# A minibinder on the surface of Cystatin-B

The starting design is a 93-residue minibinder that rests its first and third helices against Cystatin-B. Every structure and binding outcome here is computed, not measured.

Target: MQRPGGITPETHNADEKIQQICNKMKPDVQKKSGKNFGTFVAISYKTQCVAGTNYFIKIHVGGNEYIHIRVYEKLACNGGGLELTSIQHPKTHQDPIVFF

Starting binder: SSKEEDEELIFALLDLLDAIVEGEDYKEPFKKAIREARRLIPYLDAETLSLVILILKVIRNEGEKKLSKEEKKELEAVIKEAKEKLKERKREQ

Backbone model:
Amino acid sequence: MQRPGGITPETHNADEKIQQICNKMKPDVQKKSGKNFGTFVAISYKTQCVAGTNYFIKIHVGGNEYIHIRVYEKLACNGGGLELTSIQHPKTHQDPIVFF
Amino acid sequence: SSKEEDEELIFALLDLLDAIVEGEDYKEPFKKAIREARRLIPYLDAETLSLVILILKVIRNEGEKKLSKEEKKELEAVIKEAKEKLKERKREQ
């Protein structure tokens, strides 16, 4: 659900590229959350354009449980790479992706 | 296809995946997921096809040791059909 009175970026369905980002971040997500996930499937995401890109990704982690993660992708001119910024858990499929 | 139908397909695929990963009886979830995928793939847009293909590939990977030879063949056929439709959708854009 979008916040009242605000403009939010569109939500996109995940694809293989977003799943690859999630796979690279999975060790850090597990470390930060203290959980081990057998299922880790990207479902949807939003982006935020900064000096680089912030990705806010909804991930299915089994049953009716989801998590949201924030990942920063550096511009190539700054060396590139991905950083896990934060996670929100637990989430449901109905929980909208919000910036955090 | 409708947004509700698209969501039902995604949930059917995730139910199948969850059954496989958790070691539950996946037979009915498999039949339902394949039936719905075959029915809806011709009508899905590119973005939904991309997510469907992603989930199908994860199901293939997790099911490598559990799915029967016949089930694997059926899954591969659905993946191929979805990929071909995605190529059609991208040419229309």
């Amino acid at each position: 659900m979008q916040r009242p009175g605000g403009i939010t970026p569109e939500t996109h369905n995940a694809d293989e590229k977003i799943q690859q980002i999630c796979n690279k971040m999975k060790p850090d997500v597990q470390k930060k959350s203290g959980k081990n996930f057998g299922t880790f499937v990207a479902i949807s995401y939003k982006t935020q354009c900064v000096a680089g890109t912030n990705y806010f990704i909804k991930i299915h982690v089994g049953g009716n449980e989801y998590i949201h993660i924030r990942v920063y992708e550096k511009l190539a001119c700054n060396g590139g790479g991905l950083e896990l910024t934060s996670i929100q858990h637990p989430k449901t499929h109905q929980d909208p992706i919000v910036f955090f | 296809s409708s947004k509700e139908e698209d969501e039902e397909l995604i949930f059917a695929l995730l139910d199948l995946l969850d059954a496989i990963v958790e070691g539950e009886d996946y037979k009915e979830p498999f039949k339902k997921a394949i039936r719905e995928a075959r029915r809806l793939i011709p009508y899905l847009d590119a973005e939904t096809l991309s997510l469907v293909i992603l989930i199908l590939k994860v199901i293939r990977n997790e099911g490598e040791k559990k799915l029967s030879k016949e089930e694997k063949k059926e899954l591969e056929a659905v993946i191929k059909e979805a990929k071909e439709k995605l190529k059609e959708r991208k040419r229309e854009q």

On binder helix 1, F11 meets target H93, L14 lies against target I43 and H60, and D18 hydrogen-bonds to target H60 and the G63 backbone. On helix 3, E47, L51 and L54 follow the target's H12–D15 loop, K57 forms a salt bridge with target E16, and V58 touches target V41.

Each candidate carries binder mutations made on the reference, the best design so far.

## The two contact helices

What is the net effect of L51->Y on binding?

Result: A large predicted loss. Leucine nestles against target N13, A14 and I43, whereas the tyrosine candidate cannot be placed reliably. The larger ring probably does not fit.

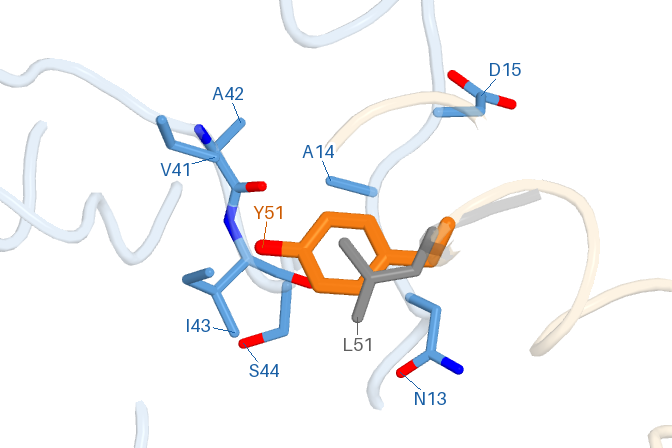
L51->Y laid onto the earlier pose, with the old side chain gray, the new one orange and target residues, including N13, A14 and I43, blue. Only one of the repeated predictions is pictured each time, with dashes for its possible hydrogen bonds; the text goes by what most predictions agree on, which may be fewer bonds.

Should D18->E be avoided?

Result: Yes, predicted binding drops sharply. Aspartate links target H60 and the G63 backbone, and with glutamate no dependable complex emerges. The charge is unchanged, so the extra methylene is the likely problem.

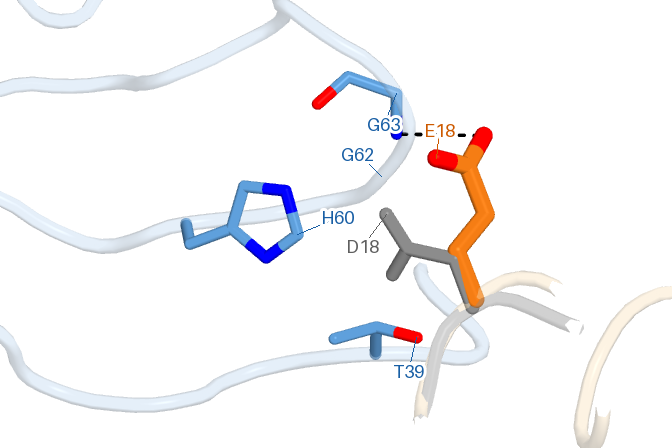
D18->E beside target T39, H60, G62 and G63.

Does binding go down after F11->D?

Result: Yes, it is predicted to fall. Phenylalanine leans on target H93, and with aspartate the docking becomes uncertain. A small carboxylate presumably cannot replace a broad aromatic surface.

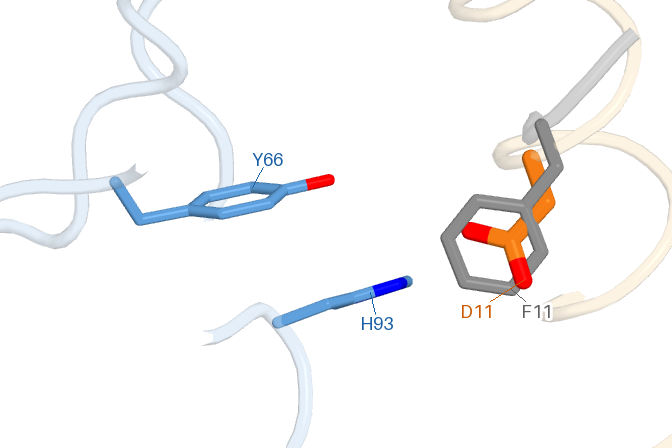
F11->D with target Y66 and H93.

What does S50->N do to binding overall?

Result: A predicted gain. Serine only grazes target A14 and D15, while asparagine settles against D15, probably because it reaches farther while staying polar and uncharged. This candidate becomes the reference.

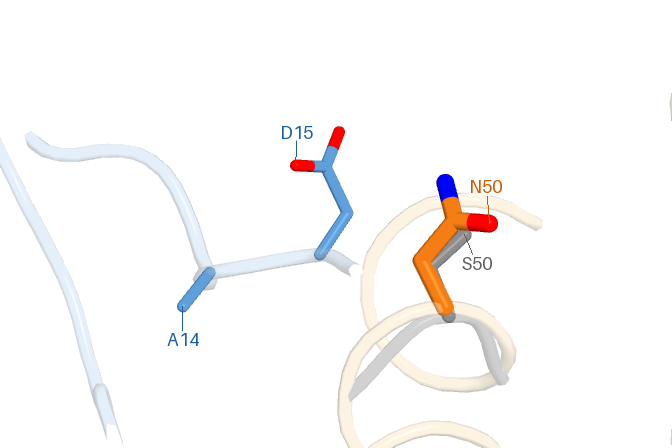
S50->N near target A14 and D15.

## Helix 1 and positions around the binder's loop

Is D18->R a mutation to avoid?

Result: Yes, modelled binding falls steeply. No convincing pose replaces the one in which aspartate bonds to target H60 and G63. Arginine is long, positive and a hydrogen-bond donor, where a short acceptor seems to be needed.

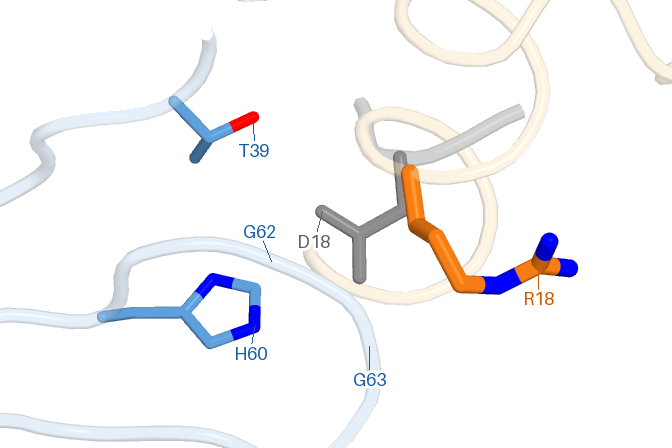
D18->R with target H60, G62 and G63.

Does L17->V + E22->D + L44->A weaken binding?

Result: No, predicted binding rises instead. Position 17 still skims target T39 and V41, position 22 loses a faint touch on target G63, and position 44 has no lasting contact either way.

Elsewhere, binder L14 gains target V41, binder V21 gains target G38, and the binder's E47 backbone hydrogen-bonds to target N13. The helices may have settled differently, though no single mutation can be credited. All three carry forward.

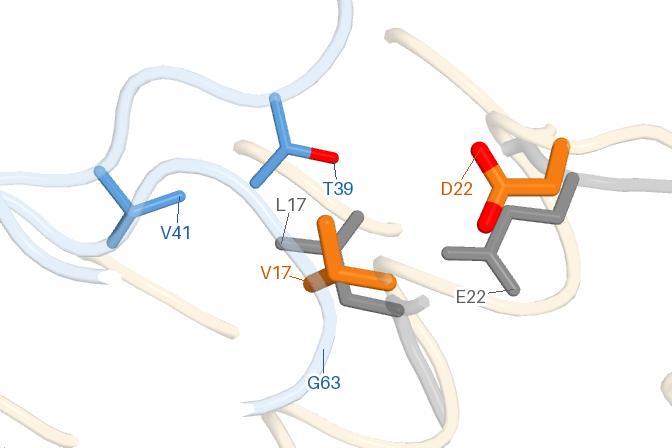
L17->V + E22->D near target T39, V41 and G63.

What is the net effect of D18->E + A46->K?

Result: A large loss in computed binding. Glutamate keeps the contacts with target G62 and G63 but loses H60, while position 46 stays off the interface. Since D18->E also hurts alone, the missing histidine bond is a plausible cause.

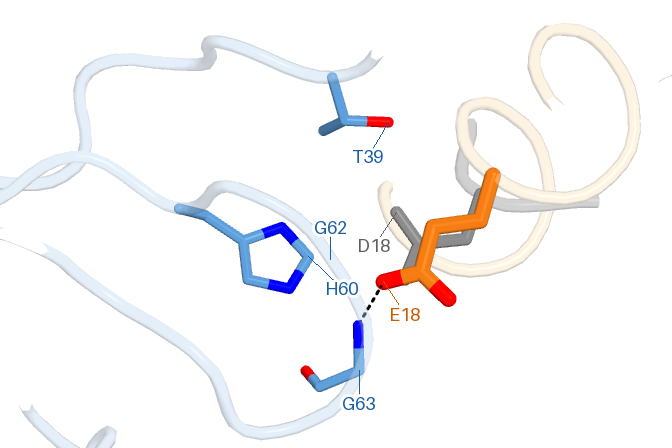
D18->E next to target H60, G62 and G63.

Should we avoid Y43->H + L54->A?

Result: No, the pair boosts predicted binding. Neither residue at binder position 43 holds the target. Leucine 54 lies on target A14, D15 and Q19, whereas alanine lies on target D15 and E16.

Binder V58 gives up target V41, but binder V17 gains it. Target T39 also picks up a hydrogen bond with binder D18 and packing from binder V21. A smaller residue at 54 may let helix 1 move closer, although that mutation is not tested alone. Both join the reference.

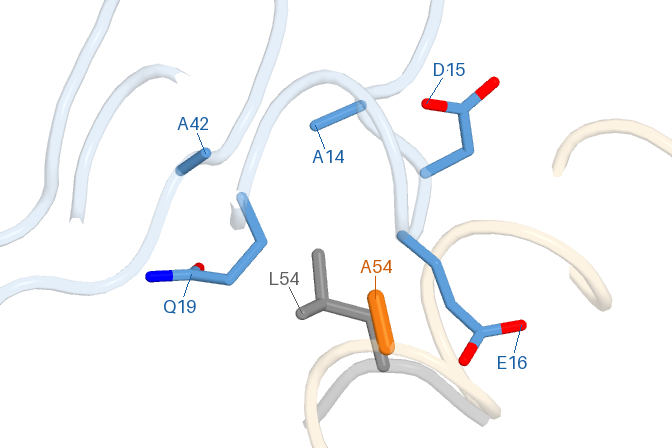
L54->A among target A14, D15, E16 and Q19.

## The histidine contacts and the periphery

Does binding decline with F11->D + D18->Q + E47->D?

Result: Yes, the predicted decline is large. Position 11 lets go of target H93, position 18 loses target T39 and H60, and the shorter acid at 47 no longer bonds to the target's N13 backbone. Binder A54 also leaves target E16. With both helices affected, the blame cannot be apportioned.

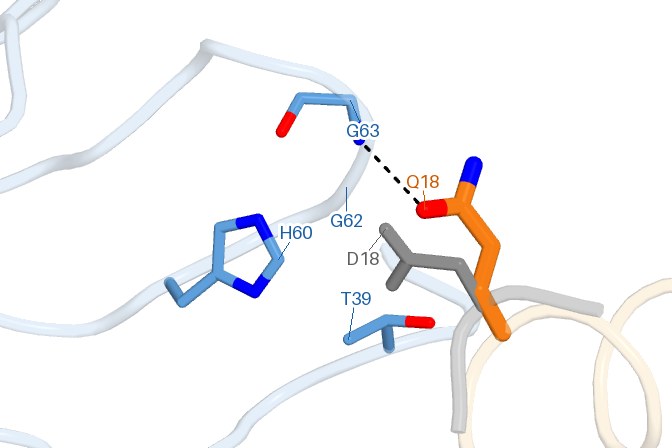
D18->Q beside target T39, H60 and G63.

Where does F11->G + D18->E leave binding?

Result: Far lower, by prediction. The candidate has no trustworthy pose. Glycine removes the ring that meets target H93 and may loosen the helix, while glutamate is already unfavorable by itself.

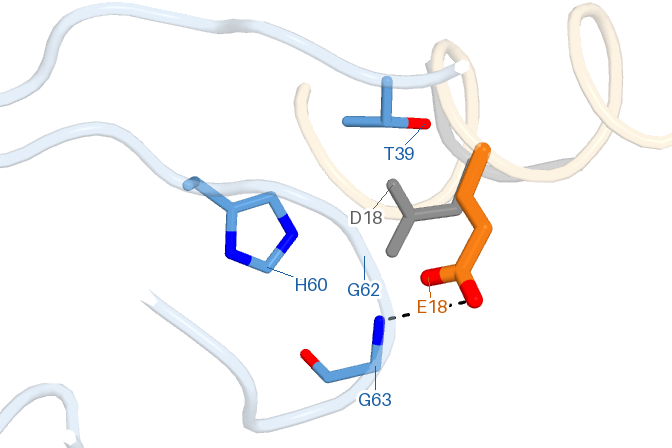
D18->E with target T39, H60 and G62.

Should N61->K be avoided?

Result: Yes, expected binding drops. Neither asparagine nor lysine makes a persistent contact with the target from this helix 3 position, so the contacts do not explain the loss.

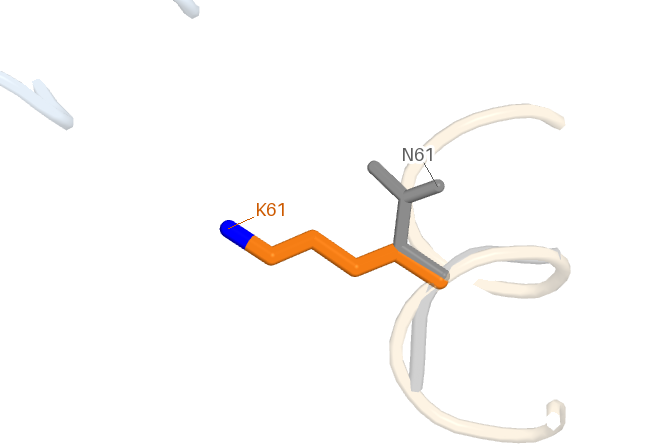
N61->K, with no target residue close enough to draw.

Does binding go down after F11->N + D18->E?

Result: Yes, predicted binding goes down a long way. The contacts with target H93, T39 and H60 give way to an uncertain placement. Asparagine is probably a poor substitute for the ring, but D18->E alone could account for the outcome.

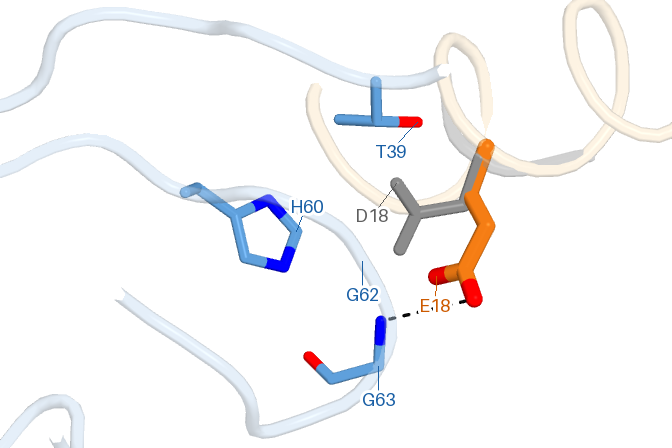
D18->E near target T39, H60 and G63.

## The nonpolar patch around target V41

What is the overall effect of L14->Q + V21->H?

Result: A large predicted loss. In the reference, L14 covers target V41, I43 and H60, and V21 fits against target G38 and T39. The candidate finds no clear docking. Burying an amide on nonpolar side chains is costly, and histidine may crowd the target loop, so either could contribute.

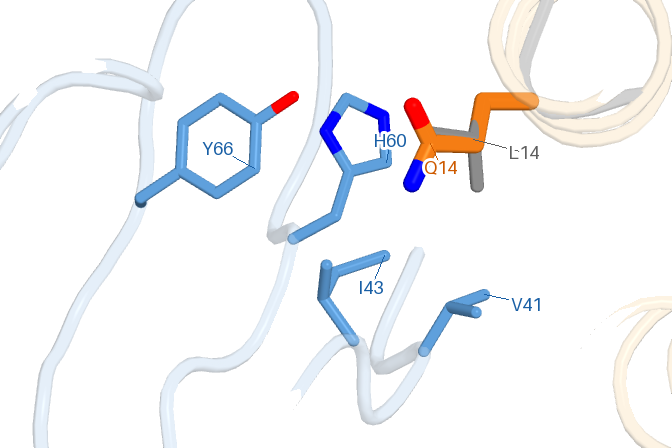
L14->Q laid onto the earlier pose, with target V41, I43, H60 and Y66.

Is F11->T + V17->Q + V58->Y a combination to avoid?

Result: Yes, computed binding drops heavily. The original side chains touch target H93, the T39/V41 pair and Q19, respectively, and no reliable complex forms without them. Lost aromatic surface, added polarity and added bulk are all possible causes.

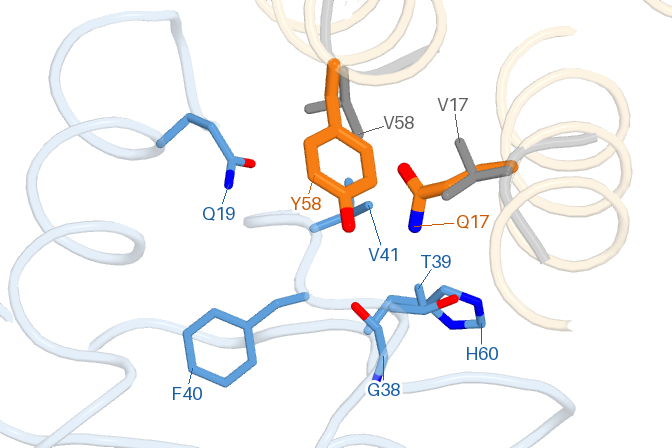
V17->Q + V58->Y laid onto the earlier pose, with target Q19, T39 and V41.

## Helix 3 along target N13 to Q19, with binder D18

Does N50->E + A54->M + K57->I lower binding?

Result: Yes, modelled binding is lower. Glutamate puts a negative charge beside target D15, and isoleucine still touches target E16 but cannot form the salt bridge. Methionine adds contacts with target Q19, V41 and A42, yet binder V17 loses target V41, and backbone hydrogen bonds to target N13 and A14 disappear. Extra packing apparently fails to offset these losses and the poorer charge match.

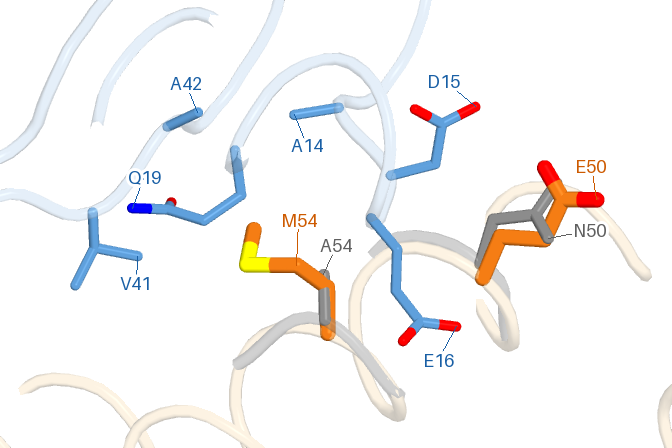
N50->E + A54->M with target D15, E16, Q19 and V41.

What is the net effect of E47->Q + A54->I + I55->V?

Result: A large loss in predicted binding. Glutamine loses the hydrogen bonds with target N13, and valine scarcely reaches target V41. Isoleucine 54 adds target A14 and Q19, and binder V58 regains target V41, but helix 1 loses the T39 and V41 contacts that arrived with Y43->H + L54->A. This reversal suggests that bulk at 54 props helix 1 away, without proving it.

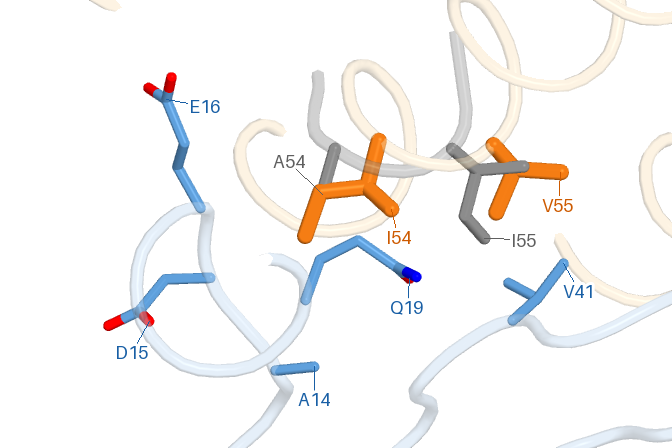
A54->I + I55->V among target A14, D15, Q19 and V41.

Should D18->H + E47->N be avoided?

Result: Yes, expected binding falls sharply. Histidine retains only the packing on target G62, losing the bonds to T39, H60 and G63. Position 47 keeps its backbone bond to target N13 but loses its side-chain bond. Both carboxylates seem suited to their sites, though their shares cannot be separated.

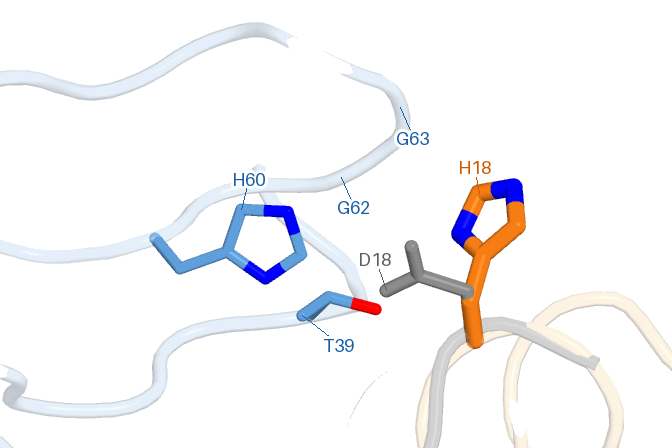
D18->H beside target T39, H60, G62 and G63.

Does binding fall with D18->Q + I53->K?

Result: Yes, the predicted fall is steep, and the binder's placement is unresolved. Glutamine is longer than aspartate and neutral, which may disrupt the bonds around target H60. Binder I53 only brushes target E16, but its replacement could matter too.

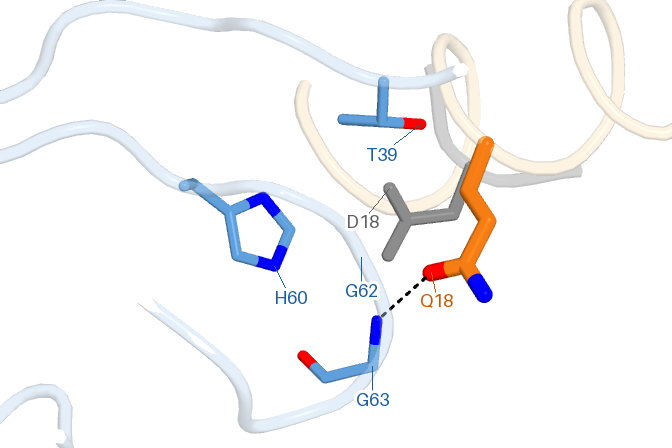
D18->Q near target T39, H60, G62 and G63.

What does I53->N do to binding on balance?

Result: A large predicted loss. Both side chains make only glancing contact with target E16, although binder V17 slips off target V41. The local contacts explain little. Isoleucine may support the binder's own helix packing, which would also fit the loss with lysine here.

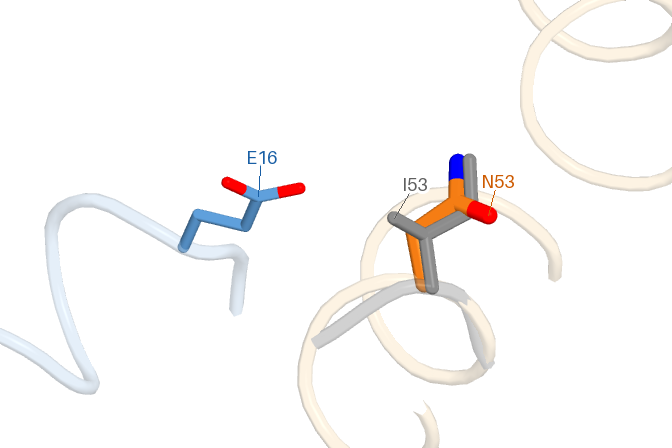
I53->N beside target E16.

## The whole interface

The best design carries L17->V + E22->D + Y43->H + L44->A + S50->N + L54->A. It has a confidently modelled interface and is predicted to bind far better than the start.

Final binder: SSKEEDEELIFALLDLVDAIVDGEDYKEPFKKAIREARRLIPHADAETLNLVIAILKVIRNEGEKKLSKEEKKELEAVIKEAKEKLKERKREQ

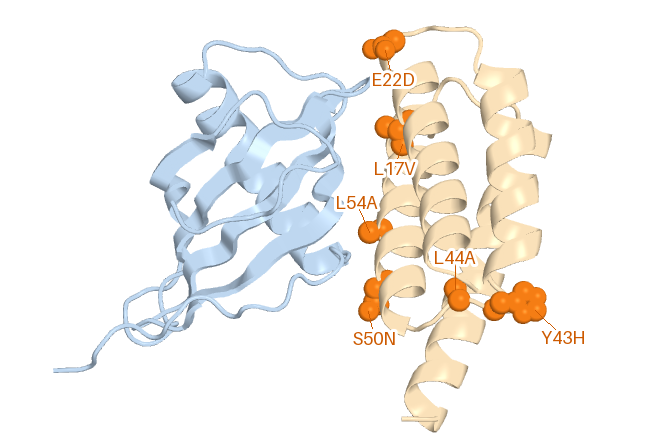
The final complex, with the target pale blue, the binder pale orange and the side chains that differ from the start as orange spheres.

On binder helix 1, the predictions favor aspartate at 18, a short acceptor for target T39, H60 and the G63 backbone. Every candidate replacing it fares far worse, even with glutamate. Around it they favor nonpolar packing: phenylalanine at 11 against target H93, leucine at 14 over target V41 and I43, and valines at 17 and 21 beside target T39.

On helix 3, they favor glutamate at 47 for the target's N13 backbone and leucine at 51 against target A14 and I43. The acidic target pair D15 and E16 is best met by neutral asparagine at 50, small alanine at 54 and positive lysine at 57, while binder I55 and V58 complete the packing. Several of these preferences rest only on combined mutations.

The predictions argue against tyrosine at 51, bulk at 54, an acid facing target D15, and polar residues over the nonpolar patch. They also favor keeping binder I53 and N61: a side chain with little or no target contact is not necessarily free to change.